# A nanobody meets the tryptophan of a thioredoxin-like fold

A tryptophan sits on a helix of our target, a thioredoxin-like fold domain-containing protein from Candidatus Giovannonibacteria. With a valine, a leucine and methionines from nearby loops, it forms an oily patch bordered by polar groups.

Target sequence: MASLQSLSVPGCVECKKFDDWWSKNSPLFPGVKYEKIVMGEDPRWQELVLKYQIMSSPGILVDGELFSSGGVNTAKLTEKLSAIGGSALGGKELGG

Starting nanobody: EVQLVESGGGLVQAGGSLRLSCVASGITIENHIMAWYRQPPGNERDWVATILKGRTFYADSVKGRFTVSRDNAKNTLYLQMNSLEPEDTATYYCWDFDTKIWGQGTLVTVSS

Backbone model:
């Protein structure tokens, strides 16, 4: 239902940190569809970075809107994704 | 024959500046996606900066300190490095995403 896209550059340190975080934390967001869009591999990369005037990597889009660029504040992203994807399903609730 | 040749590396004190050049021959780089990468001793090549149609993109670690630019008349890519830190010590490589060609690298050593 909700979409999460990262606009990534090969060899980008902050992109790798985000990839590692998402790999470990994606089960917390089952209603989120994730796509990684890589410079030089996916022609959408150029279109999106120009559209949003992105000047750092990764560029993070949530439901097609720019959330951040550069190092990712994962606490804020968690809040954003939980609010969109249904907090009862996308995060810890009553279980903890 | 297609070549990218970097130059301008050297030893510099922390806080100093250097300008790297990457001269292309055998191709015209004007509309190419061009990038600088760096390889710290014993580490992987890390992305530093990219230029695409006059737009520039930077790794967080160099943003505000480094500037990538291109002089199309000279078929040359530049990296202006200011406020250098010891962590910037690396071999710097020019990369052409369109042709998938690396330069040979130029060593930058930043002493504390």
């Amino acid at each position: 239902m909700a979409s999460l896209q990262s606009l990534s550059v090969p060899g980008c340190v902050e992109c790798k940190k985000f990839d590692d975080w998402w790999s470990k934390n994606s089960p917390l967001f089952p209603g989120v569809k994730y796509e990684k869009i890589v410079m030089g591999e996916d022609p959408r990369w150029q279109e999106l970075v120009l559209k949003y005037q992105i000047m750092s990597s990764p560029g993070i889009l949530v439901d097609g809107e720019l959330f951040s660029s550069g190092g990712v504040n994962t606490a804020k992203l968690t809040e954003k994704l939980s609010a969109i994807g249904g907090s009862a399903l996308g995060g810890k609730e009553l279980g903890g | 024959e297609v070549q990218l040749v970097e130059s301008g590396g050297g030893l510099v004190q922390a806080g100093g500046s250097l300008r790297l050049s990457c001269v292309a021959s055998g191709i015209t780089i004007e509309n190419h996606i061009m990038a600088w990468y760096r390889q710290p001793p014993g580490n992987e090549r890390d992305w530093v900066a990219t230029i695409l149609k006059g737009r520039t993109f930077y790794a967080d670690s160099v943003k505000g300190r480094f500037t990538v630019s291109r002089d199309n008349a000279k078929n040359t890519l530049y990296l202006q490095m200011n406020s250098l830190e010891p962590e910037d010590t690396a071999t710097y490589y020019c990369w052409d995403f369109d042709t998938k060609i690396w330069g040979q690298g130029t060593l930058v050593t930043v002493s504390s």

Every structure and binding outcome here comes from prediction, and none has been measured. Residues are numbered sequentially along each chain, without an antibody numbering scheme.

At the start, the nanobody's CDR2 faces the patch around target Trp45, while its framework meets the target loop around Pro10. Each variant mutates the best design so far, called the template, and replaces it only if predicted binding improves.

## CDR2 along the Trp45 helix

With the nanobody mutation Phe57→Met, predicted binding is improved. The phenylalanine lies against target Trp45, Val49, Ile54 and Met55; methionine keeps those neighbors and also reaches Ser56. A flexible chain may follow this surface more comfortably than a rigid ring. Met57 enters the template.

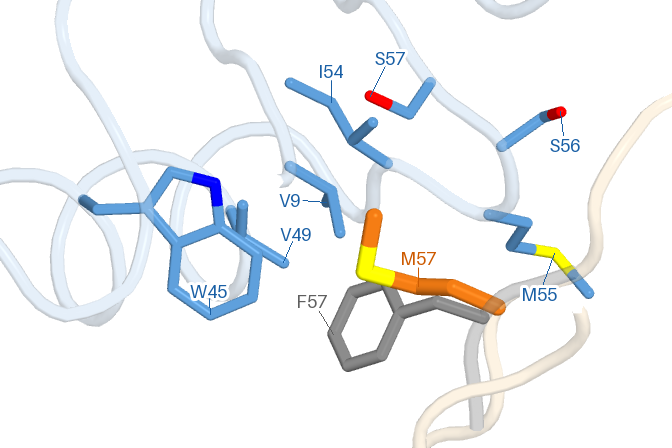
Phe57→Met, with the old side chain in gray, the new in orange, and target residues including Trp45, Met55 and Ser56 in blue. Throughout, dashed lines are the polar contacts of just the one model drawn; the text counts only contacts that most of the models share.

Nearby in CDR2, Arg55→Met is predicted to be beneficial. Arginine touches only target Gln53, whereas methionine adds target Val49, Leu50, Ile54 and Met55, taking over Val49 and Ile54 from binder Met57. An uncharged side chain probably suits this largely nonpolar spot better, and the mutation is carried forward.

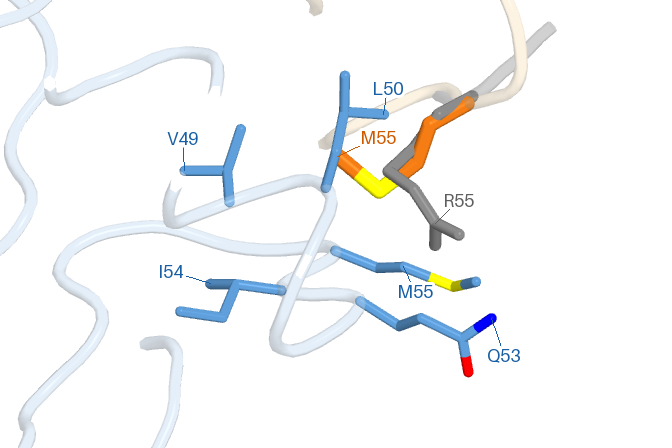
Arg55→Met beside target Val49, Leu50, Gln53, Ile54 and Met55.

Leu52→Pro reduces predicted binding. The binder's leucine rests on target Gln46 and Leu50, and proline trades both for Trp45. The lost helix contacts may be responsible, or proline may constrain CDR2 awkwardly.

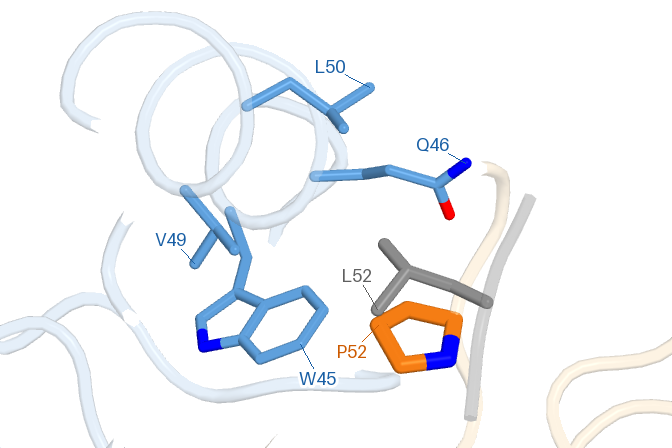
Leu52→Pro facing target Trp45, Gln46, Val49 and Leu50.

## CDR2 and the target's Ile54–Ser56 loop

Tyr58→Pro is predicted to be strongly deleterious. The tyrosine's backbone hydrogen-bonds to the backbone of target Met55 and to target Ser56. Proline loses these bonds and only grazes Met55, while binder Asp60 also loses its bond to Ser56. Proline has no backbone NH to donate, which likely helps break this pairing.

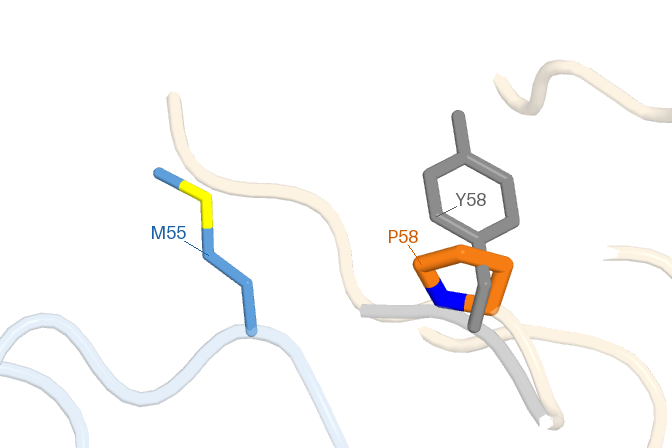
Tyr58→Pro next to target Met55.

After Met57→Leu, predicted binding is essentially unchanged. Leucine preserves the contacts with target Trp45 and Met55 and adds Ile54. Either nonaromatic, hydrophobic side chain seems to serve, and the template keeps methionine.

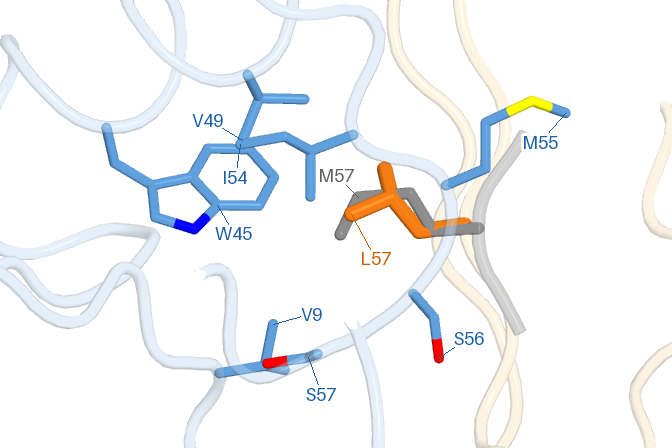
Met57→Leu among target residues including Trp45, Ile54 and Met55.

At the same position, Met57→Tyr sharply reduces predicted binding. Tyrosine adds target Val49 and Ile54 to the existing contacts, but binder Met55 loses those same residues, and binder Leu52 loses target Leu50. The ring appears to gain its place at its neighbors' expense.

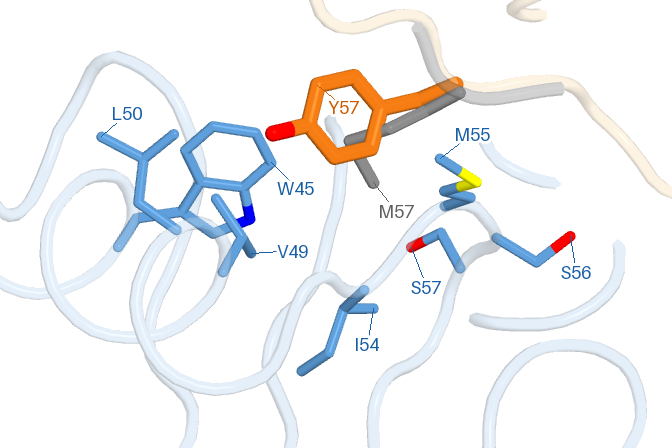
Met57→Tyr with target Trp45, Val49, Leu50 and Ile54.

## CDR1 and CDR2 around target Met39

In CDR1, Ile33→Phe is predicted to be highly deleterious. Isoleucine hardly reaches the target, while phenylalanine presses against its Met39 and Trp45. Elsewhere, binder Tyr58 loses its hydrogen bond to target Ser56, and binder Tyr37 no longer rests on target Pro10. Filling this space with a ring may shift the whole nanobody.

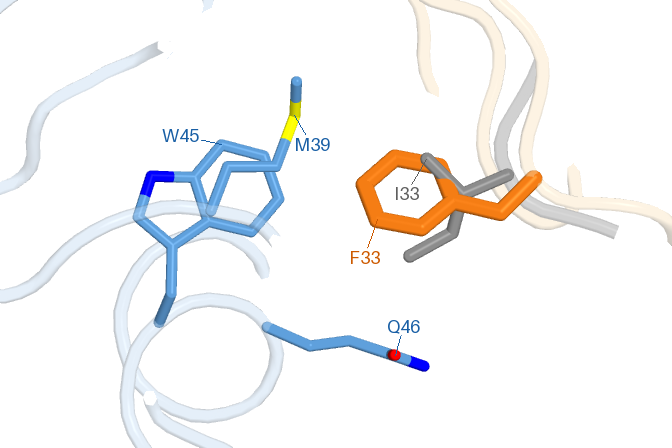
Ile33→Phe near target Met39, Trp45 and Gln46.

Combining Ile33→Met, Leu52→Tyr and Tyr58→Trp reduces predicted binding. Binder Met33 engages target Met39 and Gln46, but Tyr52 gives up target Leu50. Binder Trp58 retains the backbone pairing with target Met55 while losing the bond to Ser56. No single mutation can be blamed.

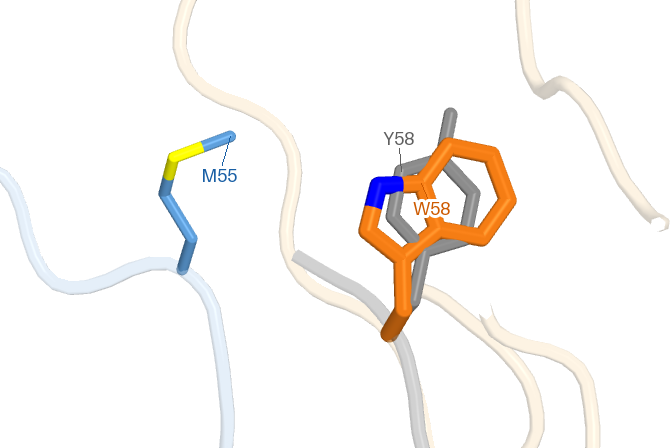
Tyr58→Trp alongside target Met55.

Predicted binding is also reduced by Thr50→Ile in CDR2. Threonine just brushes target Met39, whereas isoleucine settles against Met39 and Val9. Binder Trp47 loses some contact with target Gly11, yet binder Asp60 escapes the like charge of target Glu14. These mixed changes do not clearly explain the result.

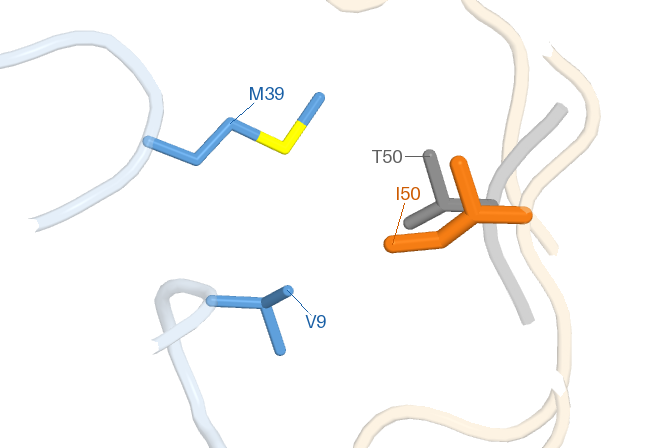
Thr50→Ile with target Val9 and Met39.

Together, Ile33→Ser, Leu52→Val and Met57→Leu improve predicted binding. Binder Ser33 touches target Trp45 and hydrogen-bonds to Gln46, where isoleucine made only glancing contact. Val52 keeps target Gln46 and Leu50 and adds Trp45 and Val49. Leu57 leaves target Trp45 but spans Met39, Val49, Ile54, Met55 and Ser56.

Smaller side chains may let the helix sit closer. Leu57 alone was neutral, so the gain probably involves the other mutations or the combination. All three join the template.

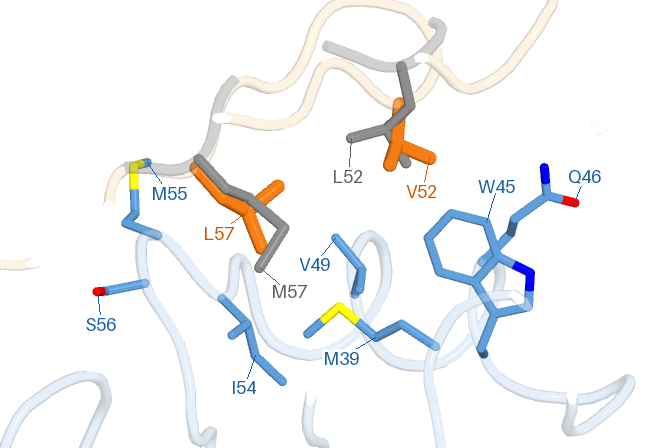
Met57→Leu and Leu52→Val amid target Met39, Trp45, Gln46, Val49 and Met55.

## The CDR2 turn near target Gln53

On the binder, Met55→Gln is predicted to be neutral. Glutamine stays against target Gln53, exchanges target Leu50 and Met55 for Val49, and hydrogen-bonds to the backbone of Gln53 and Ile54. Polar bonds may compensate for the lost hydrophobic contact. Methionine remains in the template.

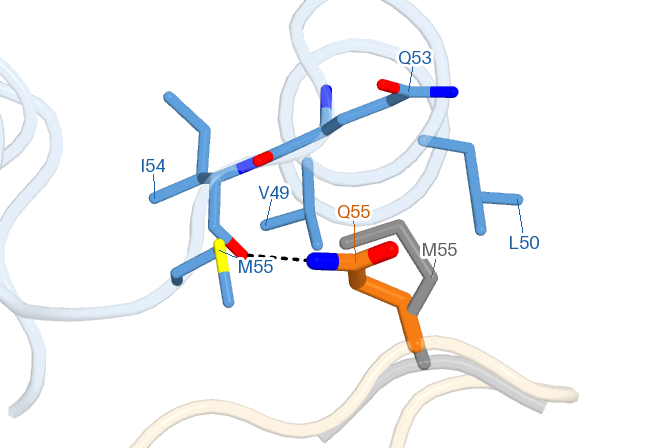
Binder Met55→Gln beside target Val49, Gln53 and Ile54.

Thr56→Asp leaves predicted binding about the same. Both side chains merely skim target Met55, so the new charge probably lies too far from the target to matter. Threonine stays.

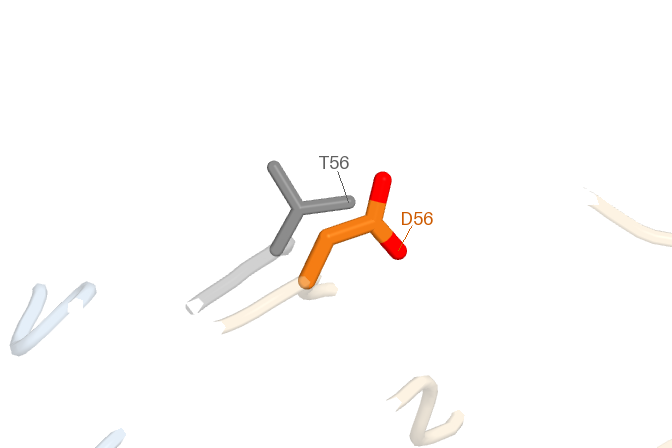
Thr56→Asp, with no target residue close enough to be drawn.

## Across the helix and its neighboring loops

A variant with Ser33→Leu, Leu57→Trp and Ala59→Ser has greatly reduced predicted binding. Binder Leu33 touches target Met39 but forfeits the Trp45 contact and Gln46 hydrogen bond. Trp57 gains target Trp45 and a bond to the Ile54 backbone while losing Met39 and Ser56, and binder Ser59 finds no lasting partner. Added bulk may be the problem, since binder Val52 also loses target Trp45 and Gln46, but the individual effects cannot be separated.

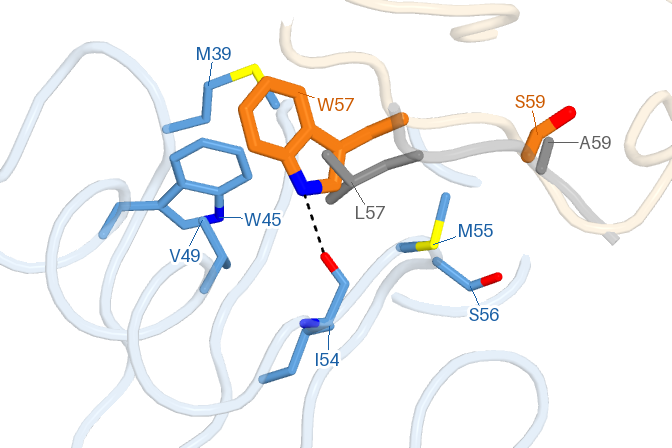
Leu57→Trp and Ala59→Ser with target Trp45, Val49, Ile54 and Ser56.

With Ser33→Asn, predicted binding holds steady. Asparagine swaps target Trp45 for Met39 and keeps the hydrogen bond to Gln46, suggesting that either small polar residue can do the job. The template retains serine.

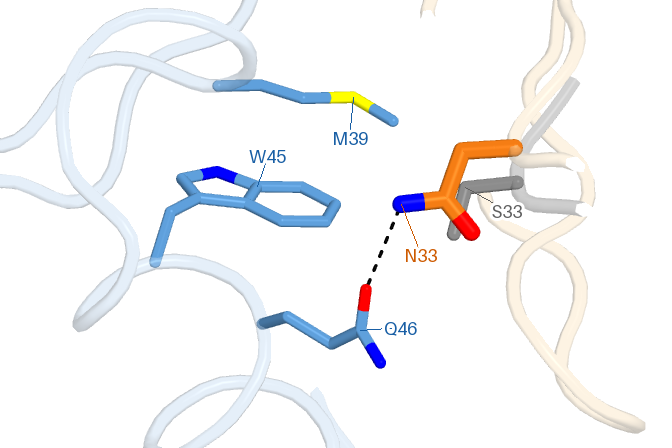
Ser33→Asn facing target Met39, Trp45 and Gln46.

Tyr58→His is predicted to be neutral and is not adopted. Histidine makes the same backbone hydrogen bonds to target Met55 and Ser56. Set against the proline result, this suggests that the main chain matters more here than the identity of the ring.

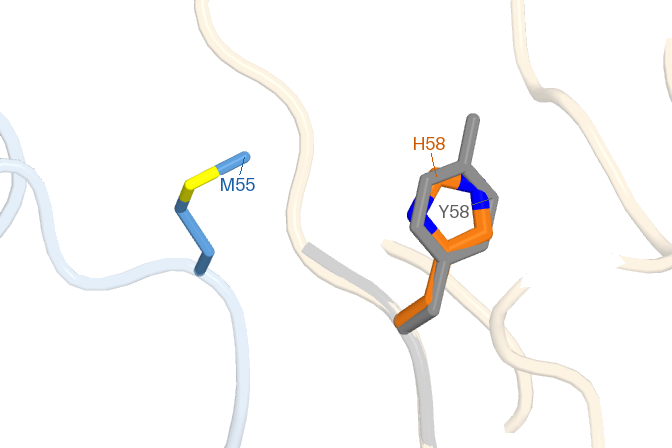
Tyr58→His next to target Met55.

The combination of Thr50→Leu, Val52→Phe and Leu57→Arg is predicted to be severely deleterious. Binder Leu50 reaches target Val9 and Trp45, but Phe52 keeps only target Gln46 from valine's helix contacts. Arg57 bonds to the target's Ile54 backbone while losing Met39, Val49 and Ser56, and binder Ser33 loses its hydrogen bond. Crowding and a charge in the oily patch are both plausible causes.

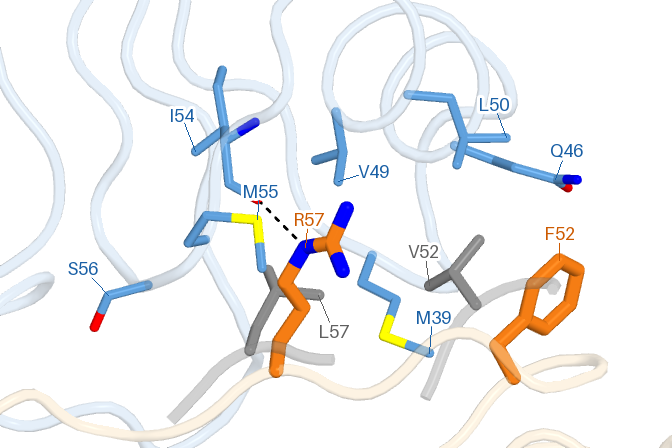
Leu57→Arg and Val52→Phe near target Gln46, Val49, Ile54 and Met55.

Binder Met55→Trp makes no appreciable difference to predicted binding. Tryptophan keeps target Leu50, Gln53 and Met55 and adds contact and a hydrogen bond with Ile54, though binder Ser33 loses its bond to target Gln46. This position seems to have room for a large, uncharged residue. The template is unchanged.

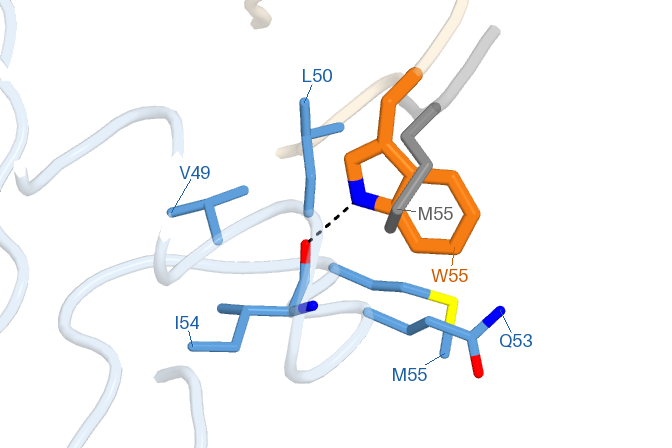
Binder Met55→Trp against target Leu50, Gln53, Ile54 and Met55.

Under Leu57→Tyr, predicted binding is greatly reduced. Tyrosine gains target Trp45 but drops Met39 and Ser56, and binder Ser33 parts from target Trp45 and Gln46. As with the earlier tyrosine here, the ring seems to disturb its neighbors.

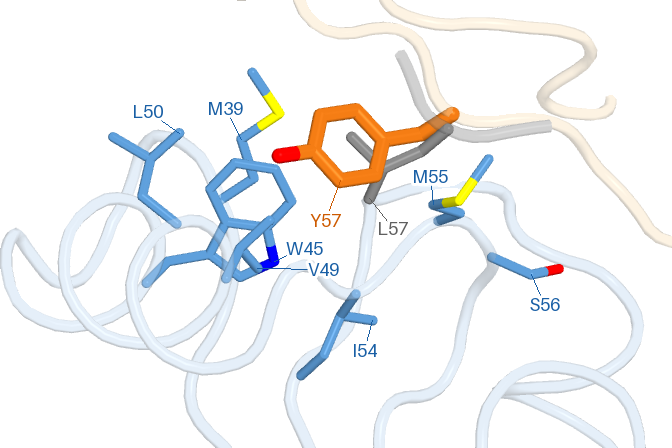
Leu57→Tyr among target Met39, Trp45, Val49 and Ser56.

## The whole interface

The best design carries Ile33→Ser, Leu52→Val, Arg55→Met and Phe57→Leu. Its predicted binding is greatly improved over the start, and its interface is modelled with confidence.

Final sequence: EVQLVESGGGLVQAGGSLRLSCVASGITIENHSMAWYRQPPGNERDWVATIVKGMTLYADSVKGRFTVSRDNAKNTLYLQMNSLEPEDTATYYCWDFDTKIWGQGTLVTVSS

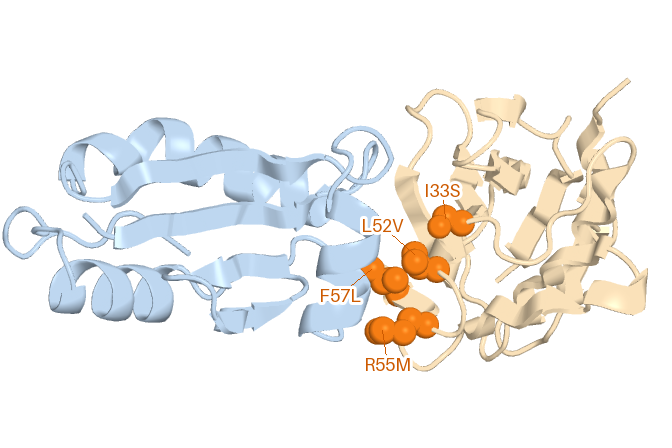
The final complex, with the target in pale blue, the nanobody in pale orange and the changed side chains as orange spheres.

The predictions favor modestly sized side chains around target Trp45. Binder position 57 does best with leucine or methionine. Valine at 52 covers the helix, alongside serine or asparagine at 33 to hydrogen-bond with target Gln46, although the gains at 33 and 52 were never separated. Binder position 55 accepts uncharged residues as different as methionine, glutamine and tryptophan.

Binder position 58 needs a backbone able to pair with target Met55, which tyrosine and histidine both provide. Framework residues Tyr37, Trp47 and Asp60 add hydrogen bonds, and binder Glu44 forms a salt bridge with target Lys16, but none was varied.

The models argue against proline at binder positions 52 and 58, aromatic rings at 33 and 57, isoleucine at 50 and arginine at 55. On this surface, a bigger side chain often gains contacts while its neighbors lose theirs, so judge each mutation across the whole interface.